# Minibinder variants against a bacterial ADP-ribosyl-(dinitrogen reductase) hydrolase

The target is a bacterial ADP-ribosyl-(dinitrogen reductase) hydrolase.

Target sequence: MAVYISPAVKKKIEEKHCLTLDEVYEAISGRLAGFLEDIREQHKSDPPTLWFIGSTDFGKLVKIAFIFKDGTMIIRTAYEANHRELAIYKKYA

Starting binder: NFRLAGERGGGRALERMFEAIREFVDGLRPKIYRLVAANETDDFSEIEAELRKEVRRFVGDDPGEIYFGMVIVKKHIRQIRAELRAQQ

Predicted starting complex, target first:
Amino acid sequence: MAVYISPAVKKKIEEKHCLTLDEVYEAISGRLAGFLEDIREQHKSDPPTLWFIGSTDFGKLVKIAFIFKDGTMIIRTAYEANHRELAIYKKYA
Amino acid sequence: NFRLAGERGGGRALERMFEAIREFVDGLRPKIYRLVAANETDDFSEIEAELRKEVRRFVGDDPGEIYFGMVIVKKHIRQIRAELRAQQ
């Protein structure tokens, strides 16, 4: 399975973060650079949590946090990136 | 603190699969164009169902891979519809 989004995570993304499932996949397809590892989350997970910013078809910038497990991108959360996150991504990715 | 992580084996394989799906669907654009241009309404449900069969034939039965491919199909449909309307 290439991408997995649990029902609970899907519900949070849609209801709390106001993104559609289409926008999540658009952002995966529209990834702007590489993946970054968040050191704060590194101490809490194995495998480490990674993230990136992708652009949806209509230009929304979405941060996606995920882990790799058995060749699958397991989505942990997604939400619209703020300017600070975008600056970090541009600098390090 | 952050570090770049995208060159590990699992990440490379996944990226290659996403790129293969994108390339396959991009190759369908002439067919998508003909279907959208011939469609008499703004209801693309039948076109999407036809194209979903094409995507599934390429990726197999994995729901996430089908969904990923179909997001790209829908992007082409939207772009082509906008192009045709701009020509009116």
């Amino acid at each position: 399975m290439a991408v997995y989004i649990s029902p609970a995570v899907k519900k949070k993304i849609e209801e709390k973060h106001c993104l559609t499932l289409d926008e999540v996949y658009e952002a995966i397809s529209g990834r702007l650079a590489g993946f970054l590892e968040d050191i704060r989350e590194q101490h809490k997970s194995d495998p480490p949590t990674l993230w990136f910013i992708g652009s949806t078809d209509f230009g929304k910038l979405v941060k996606i946090a995920f882990i790799f497990k058995d060749g699958t991108m397991i989505i942990r959360t997604a939400y619209e990136a703020n300017h600070r996150e975008l600056a970090i991504y541009k600098k390090y990715a | 603190n952050f570090r770049l992580a995208g060159e590990r084996g699992g990440g490379r394989a996944l990226e290659r699969m996403f790129e293969a799906i994108r390339e396959f669907v991009d190759g369908l654009r002439p067919k998508i164009y003909r279907l959208v241009a011939a469609n008499e309404t703004d209801d693309f449900s039948e076109i999407e169902a036809e194209l979903r069969k094409e995507v599934r034939r390429f990726v197999g039965d994995d729901p996430g891979e089908i969904y990923f491919g179909m997001v790209i199909v829908k992007k082409h449909i939207r772009q082509i519809r906008a192009e045709l309307r701009a020509q009116q």

All structures and binding outcomes here are computed predictions; none has been measured.

## Polar contacts of the helices and a loop

The first mutant is E15D/R78K. Binder E15, in helix 1, forms a salt bridge with target R31, while R78, in helix 3, pairs with target E26 and D57 and rests on F58. It ranks worse than the start, which remains the parent, the design on which replacements are made. D15 keeps its bridge but K78 has no lasting contact, so lysine's shorter reach may contribute, though neither replacement is tested alone.

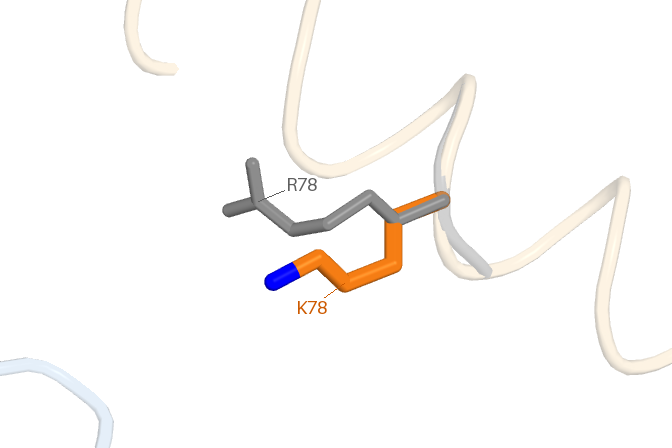
R78K, with the old binder overlaid on the new pose, the old side chain gray and the new orange; target residues, elsewhere blue, are too distant to appear. Here and below, any dashes link polar atoms that lie close in one sampled model; the text goes by what most predictions agree on, which may be fewer bonds.

E15P/D62F alters the same partner of target R31, along with a loop aspartate that touches target M1 and hydrogen-bonds to its backbone. The predicted loss is large. No reliable binding pose emerges; proline may disturb helix 1, but its effect cannot be separated from that of D62F.

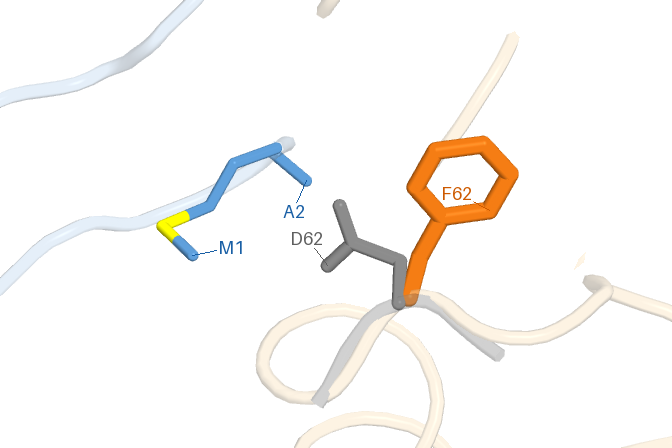
D62F, overlaid on the parent's pose, beside target M1 and A2.

## The strand and the helical faces

In F2Y/Y67R, the old strand residue F2 lies against target D38, W51 and I88, and Y67 in helix 3 meets target L21, D22 and Y25, hydrogen-bonding to D22. The mutant ranks better and becomes the parent. Y2 adds contact with target Y92 and a hydrogen bond to R40, while R67 forms a salt bridge with target D22. Either polar interaction could help.

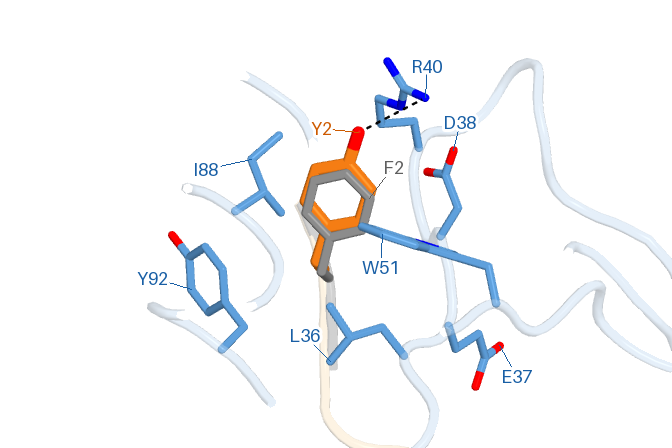
F2Y among target D38, R40, W51, I88 and Y92.

L14F enlarges a helix 1 residue that touches target A2, F68 and M73. The result is a predicted loss. F14 keeps those neighbors and adds target V3, but binder N1 parts from target R40, and binder V71 from target D22. The ring may shift how the binder sits.

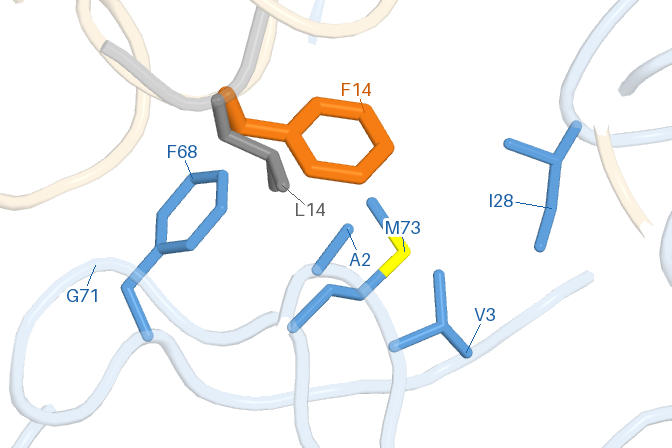
L14F with target A2, V3, F68 and M73.

G11L adds a side chain to helix 1 where glycine only grazes target F68. This mutant ranks far better and is the new parent. L11 nestles against target F35, F66 and F68, and binder R8 gains a salt bridge with target E37. Leucine probably fills a vacant aromatic pocket, and may also steady the helix.

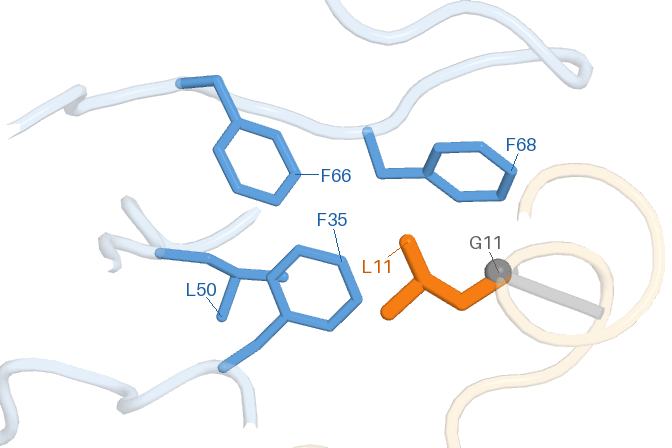
G11L with target F35, L50, F66 and F68.

## Around target Y25

R8D/F68L changes a loop arginine, which pairs with target E37 and touches P48 and L50, and the binder's own F68, which lies on target Y25, I28 and S29. The ranking is about level, so the parent stays. D8 merely brushes target F68, and L68 loses target S29. New contacts from binder E15 to target R31 and binder F18 to target M73 may compensate.

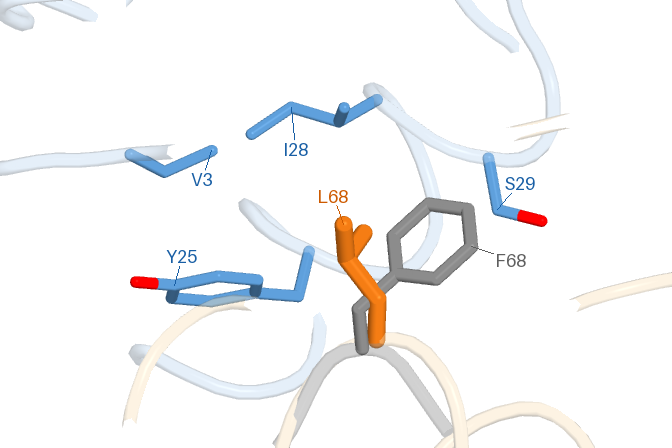
Binder F68L near target V3, Y25, I28 and S29.

G64W/K75Y puts aromatics into helix 3, where G64 scarcely reaches target Y25 and K75 leans on target D57. It ranks far worse, and the binder can no longer be placed with confidence. Tryptophan may lack room where glycine fits, although K75Y could share the blame.

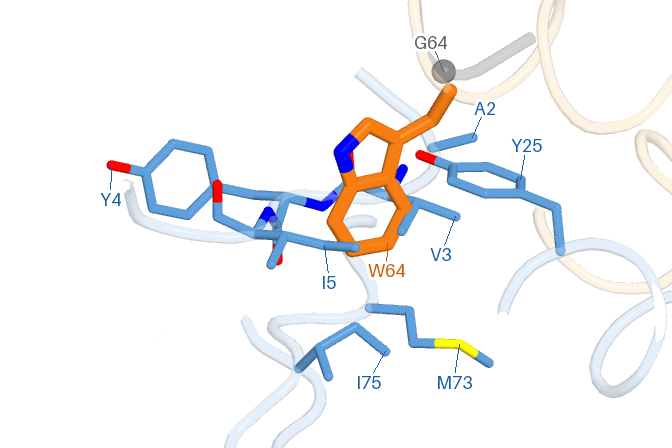
G64W, overlaid on the parent's pose, among target V3, Y4, I5, Y25 and M73.

F68L now comes alone, removing the binder ring that meets target Y25, I28 and S29. The ranking hardly moves, and the parent keeps F68. Leucine still covers target Y25 and I28, which seems sufficient. By comparison, R8D also appears roughly neutral.

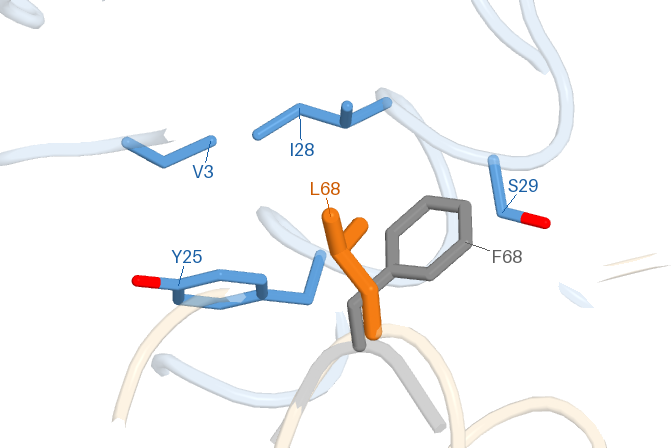
Binder F68L alone, with target V3, Y25, I28 and S29.

R22K/R67E replaces two arginines: R22 in helix 1 hydrogen-bonds to the side chain and backbone of target S29, and R67 pairs with target D22 while touching L21 and Y25. There is no clear gain or loss, and neither replacement is kept. K22 has no persistent partner, and E67 stays on target Y25 but brings a like charge near D22. The contacts do not explain this tolerance.

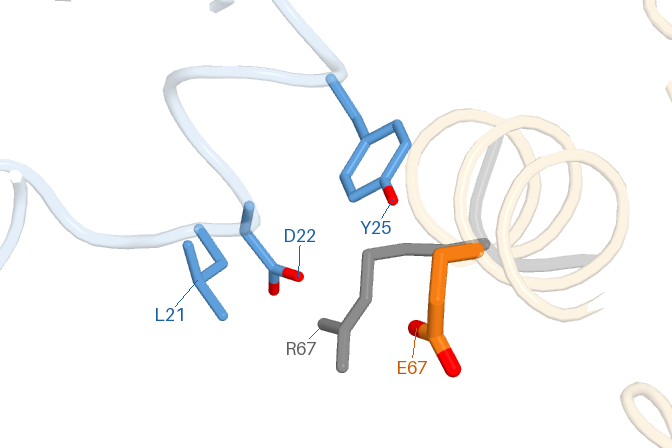
R67E beside target L21, D22 and Y25.

## The strand's aromatic site and helix 3

Y2F removes the hydroxyl from a residue that hydrogen-bonds to target R40 and contacts D38, W51 and I88. The mutant ranks alongside the parent, which retains Y2. F2 lies against all of these residues, suggesting that the ring matters more than the hydrogen bond.

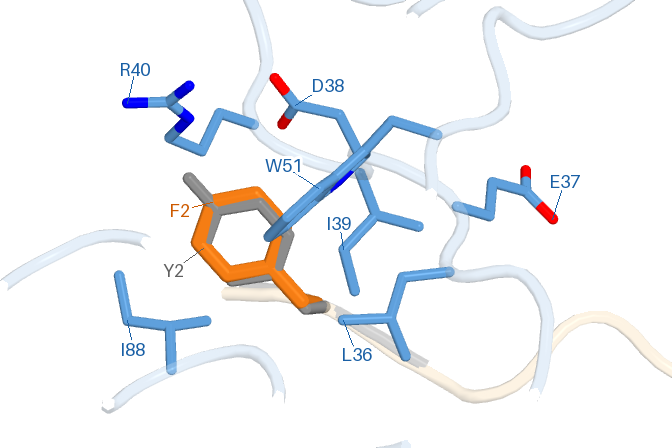
Y2F among target D38, R40, W51 and I88.

R67W exchanges the arginine that bridges to target D22 and lies along L21 and Y25. The prediction is essentially unchanged, as is the parent. Tryptophan preserves the packing and hydrogen-bonds to target D22, so a positive charge seems unnecessary here.

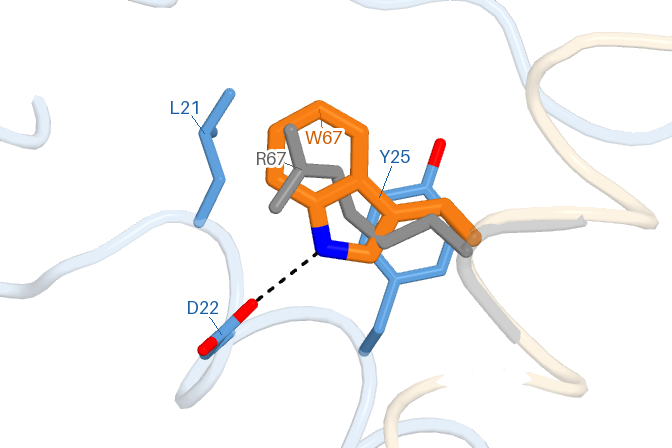
R67W with target L21, D22 and Y25.

R67Y returns that same partner of target D22 to its starting identity. This too ranks about even and is not carried forward. Tyrosine touches target L21, D22 and Y25 and hydrogen-bonds to D22. Neither half of F2Y/Y67R is costly to undo alone in this parent, so the earlier gain stays unassigned.

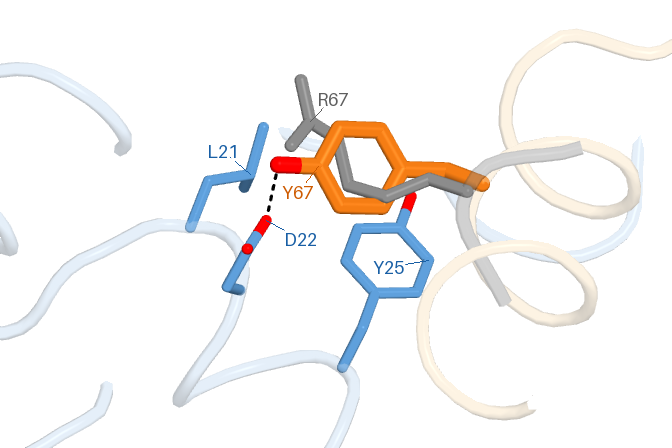
R67Y with target L21, D22 and Y25.

E65L/R67H combines two helix 3 replacements: E65 touches target A2, and R67 meets target L21, D22 and Y25. A predicted gain makes this the parent. L65 reaches target M1 as well as A2, while H67 keeps the packing and hydrogen-bonds to target D22. Leucine plausibly suits the target's nonpolar N-terminus better than glutamate, but neither replacement is isolated, and contacts also shift elsewhere, with binder L11 gaining target L50 and binder R78 losing target E26.

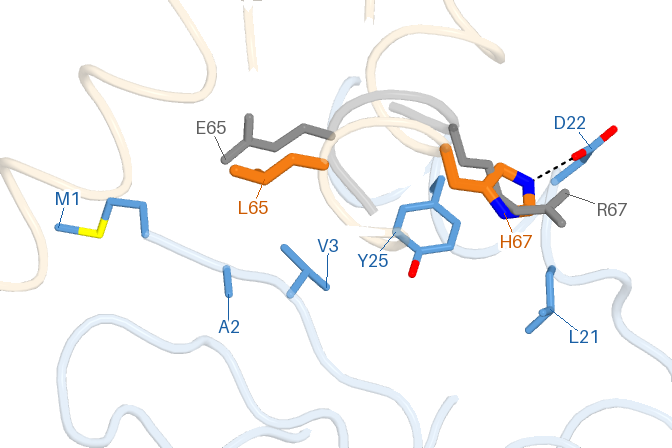
E65L/R67H with target M1, A2, V3, L21, D22 and Y25.

## Backbone pairing and the helix 3 face

N1Q lengthens the binder's first residue, which touches target R40 and shares a backbone hydrogen bond with I39. The ranking holds steady, and N1 stays. Glutamine makes the same contacts, as might be expected where the main chain supplies the bond.

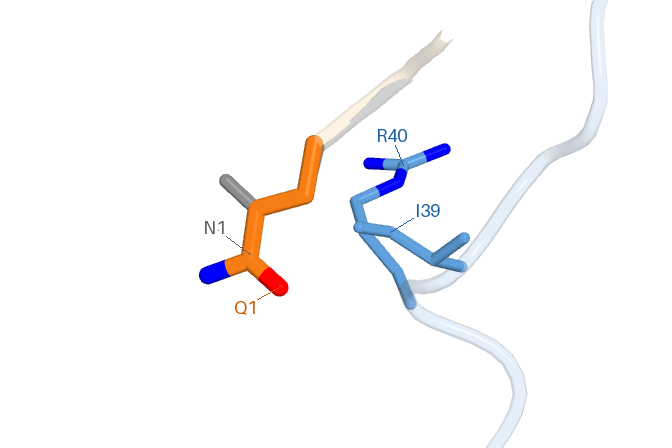
N1Q beside target I39 and R40.

In F68L/K74R, binder F68 starts against target I28 and S29, and K74 pairs with target D22. The mutant roughly ties with the parent and is set aside. L68 covers target Y25, I28 and S29, and R74 keeps the salt bridge, so both seem to preserve the local chemistry.

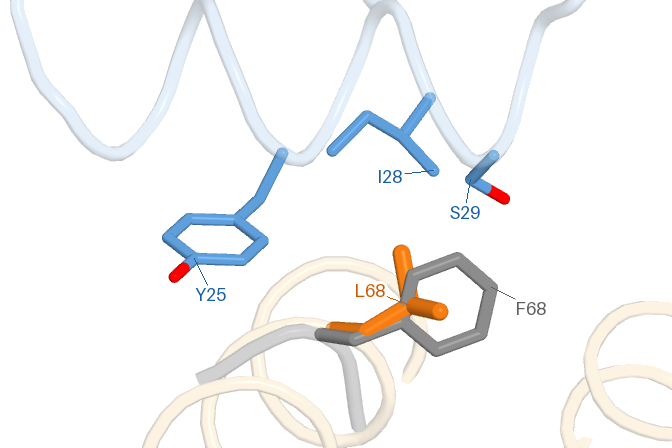
Binder F68L against target Y25, I28 and S29.

A5E/L65F changes a loop alanine that touches target F35 and bonds to its backbone, plus the leucine on target M1 and A2. No real change is predicted, and the parent stands. F65 adds target V3, while E5 disengages and binder N1 loses target I39 and R40. Extra packing may offset a loosened strand, though the effects are not separated.

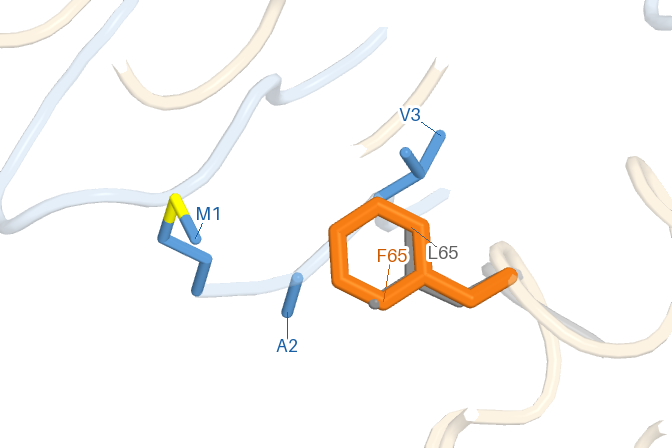
L65F with target M1, A2 and V3.

## The whole interface

The best design is the E65L/R67H mutant, which differs from the start by F2Y/G11L/E65L/Y67H. It ranks far better than the start, and its interface is predicted with confidence.

Best binder: NYRLAGERGGLRALERMFEAIREFVDGLRPKIYRLVAANETDDFSEIEAELRKEVRRFVGDDPGLIHFGMVIVKKHIRQIRAELRAQQ

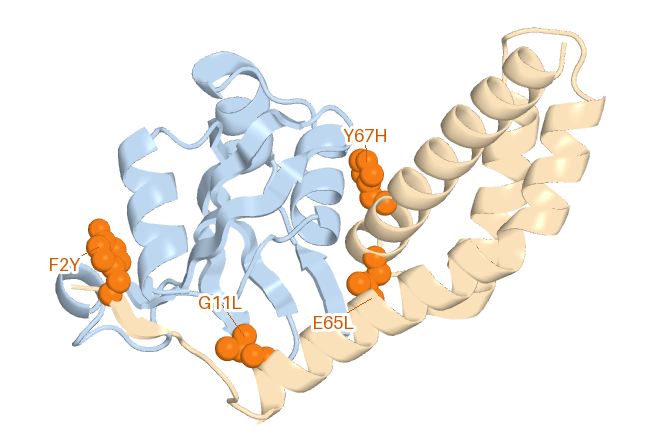
The whole complex, with the target pale blue, the binder pale orange and side chains that differ from the start as orange spheres.

The predictions most clearly favor a hydrophobic side chain at binder position 11, where leucine meets target F35, L50, F66 and F68. Nearby, position 14 does better with leucine than phenylalanine. The best model also pairs the backbone of binder residues 1, 3 and 5 with target I39, E37 and F35, and sets an aromatic ring at position 2, tyrosine or phenylalanine, against target W51 and I88.

On helix 3, the favored designs have a nonpolar residue at 65 facing target M1 and A2, and phenylalanine or leucine at 68 against target I28. Position 67 accepts varied side chains, and either lysine or arginine at 74 pairs with target D22.

The predictions disfavor E15D/R78K and, much more strongly, E15P/D62F and G64W/K75Y. Since these come as pairs, the cautious reading is to keep E15, D62, K75 and R78, and to avoid proline within helix 1 and bulk at position 64.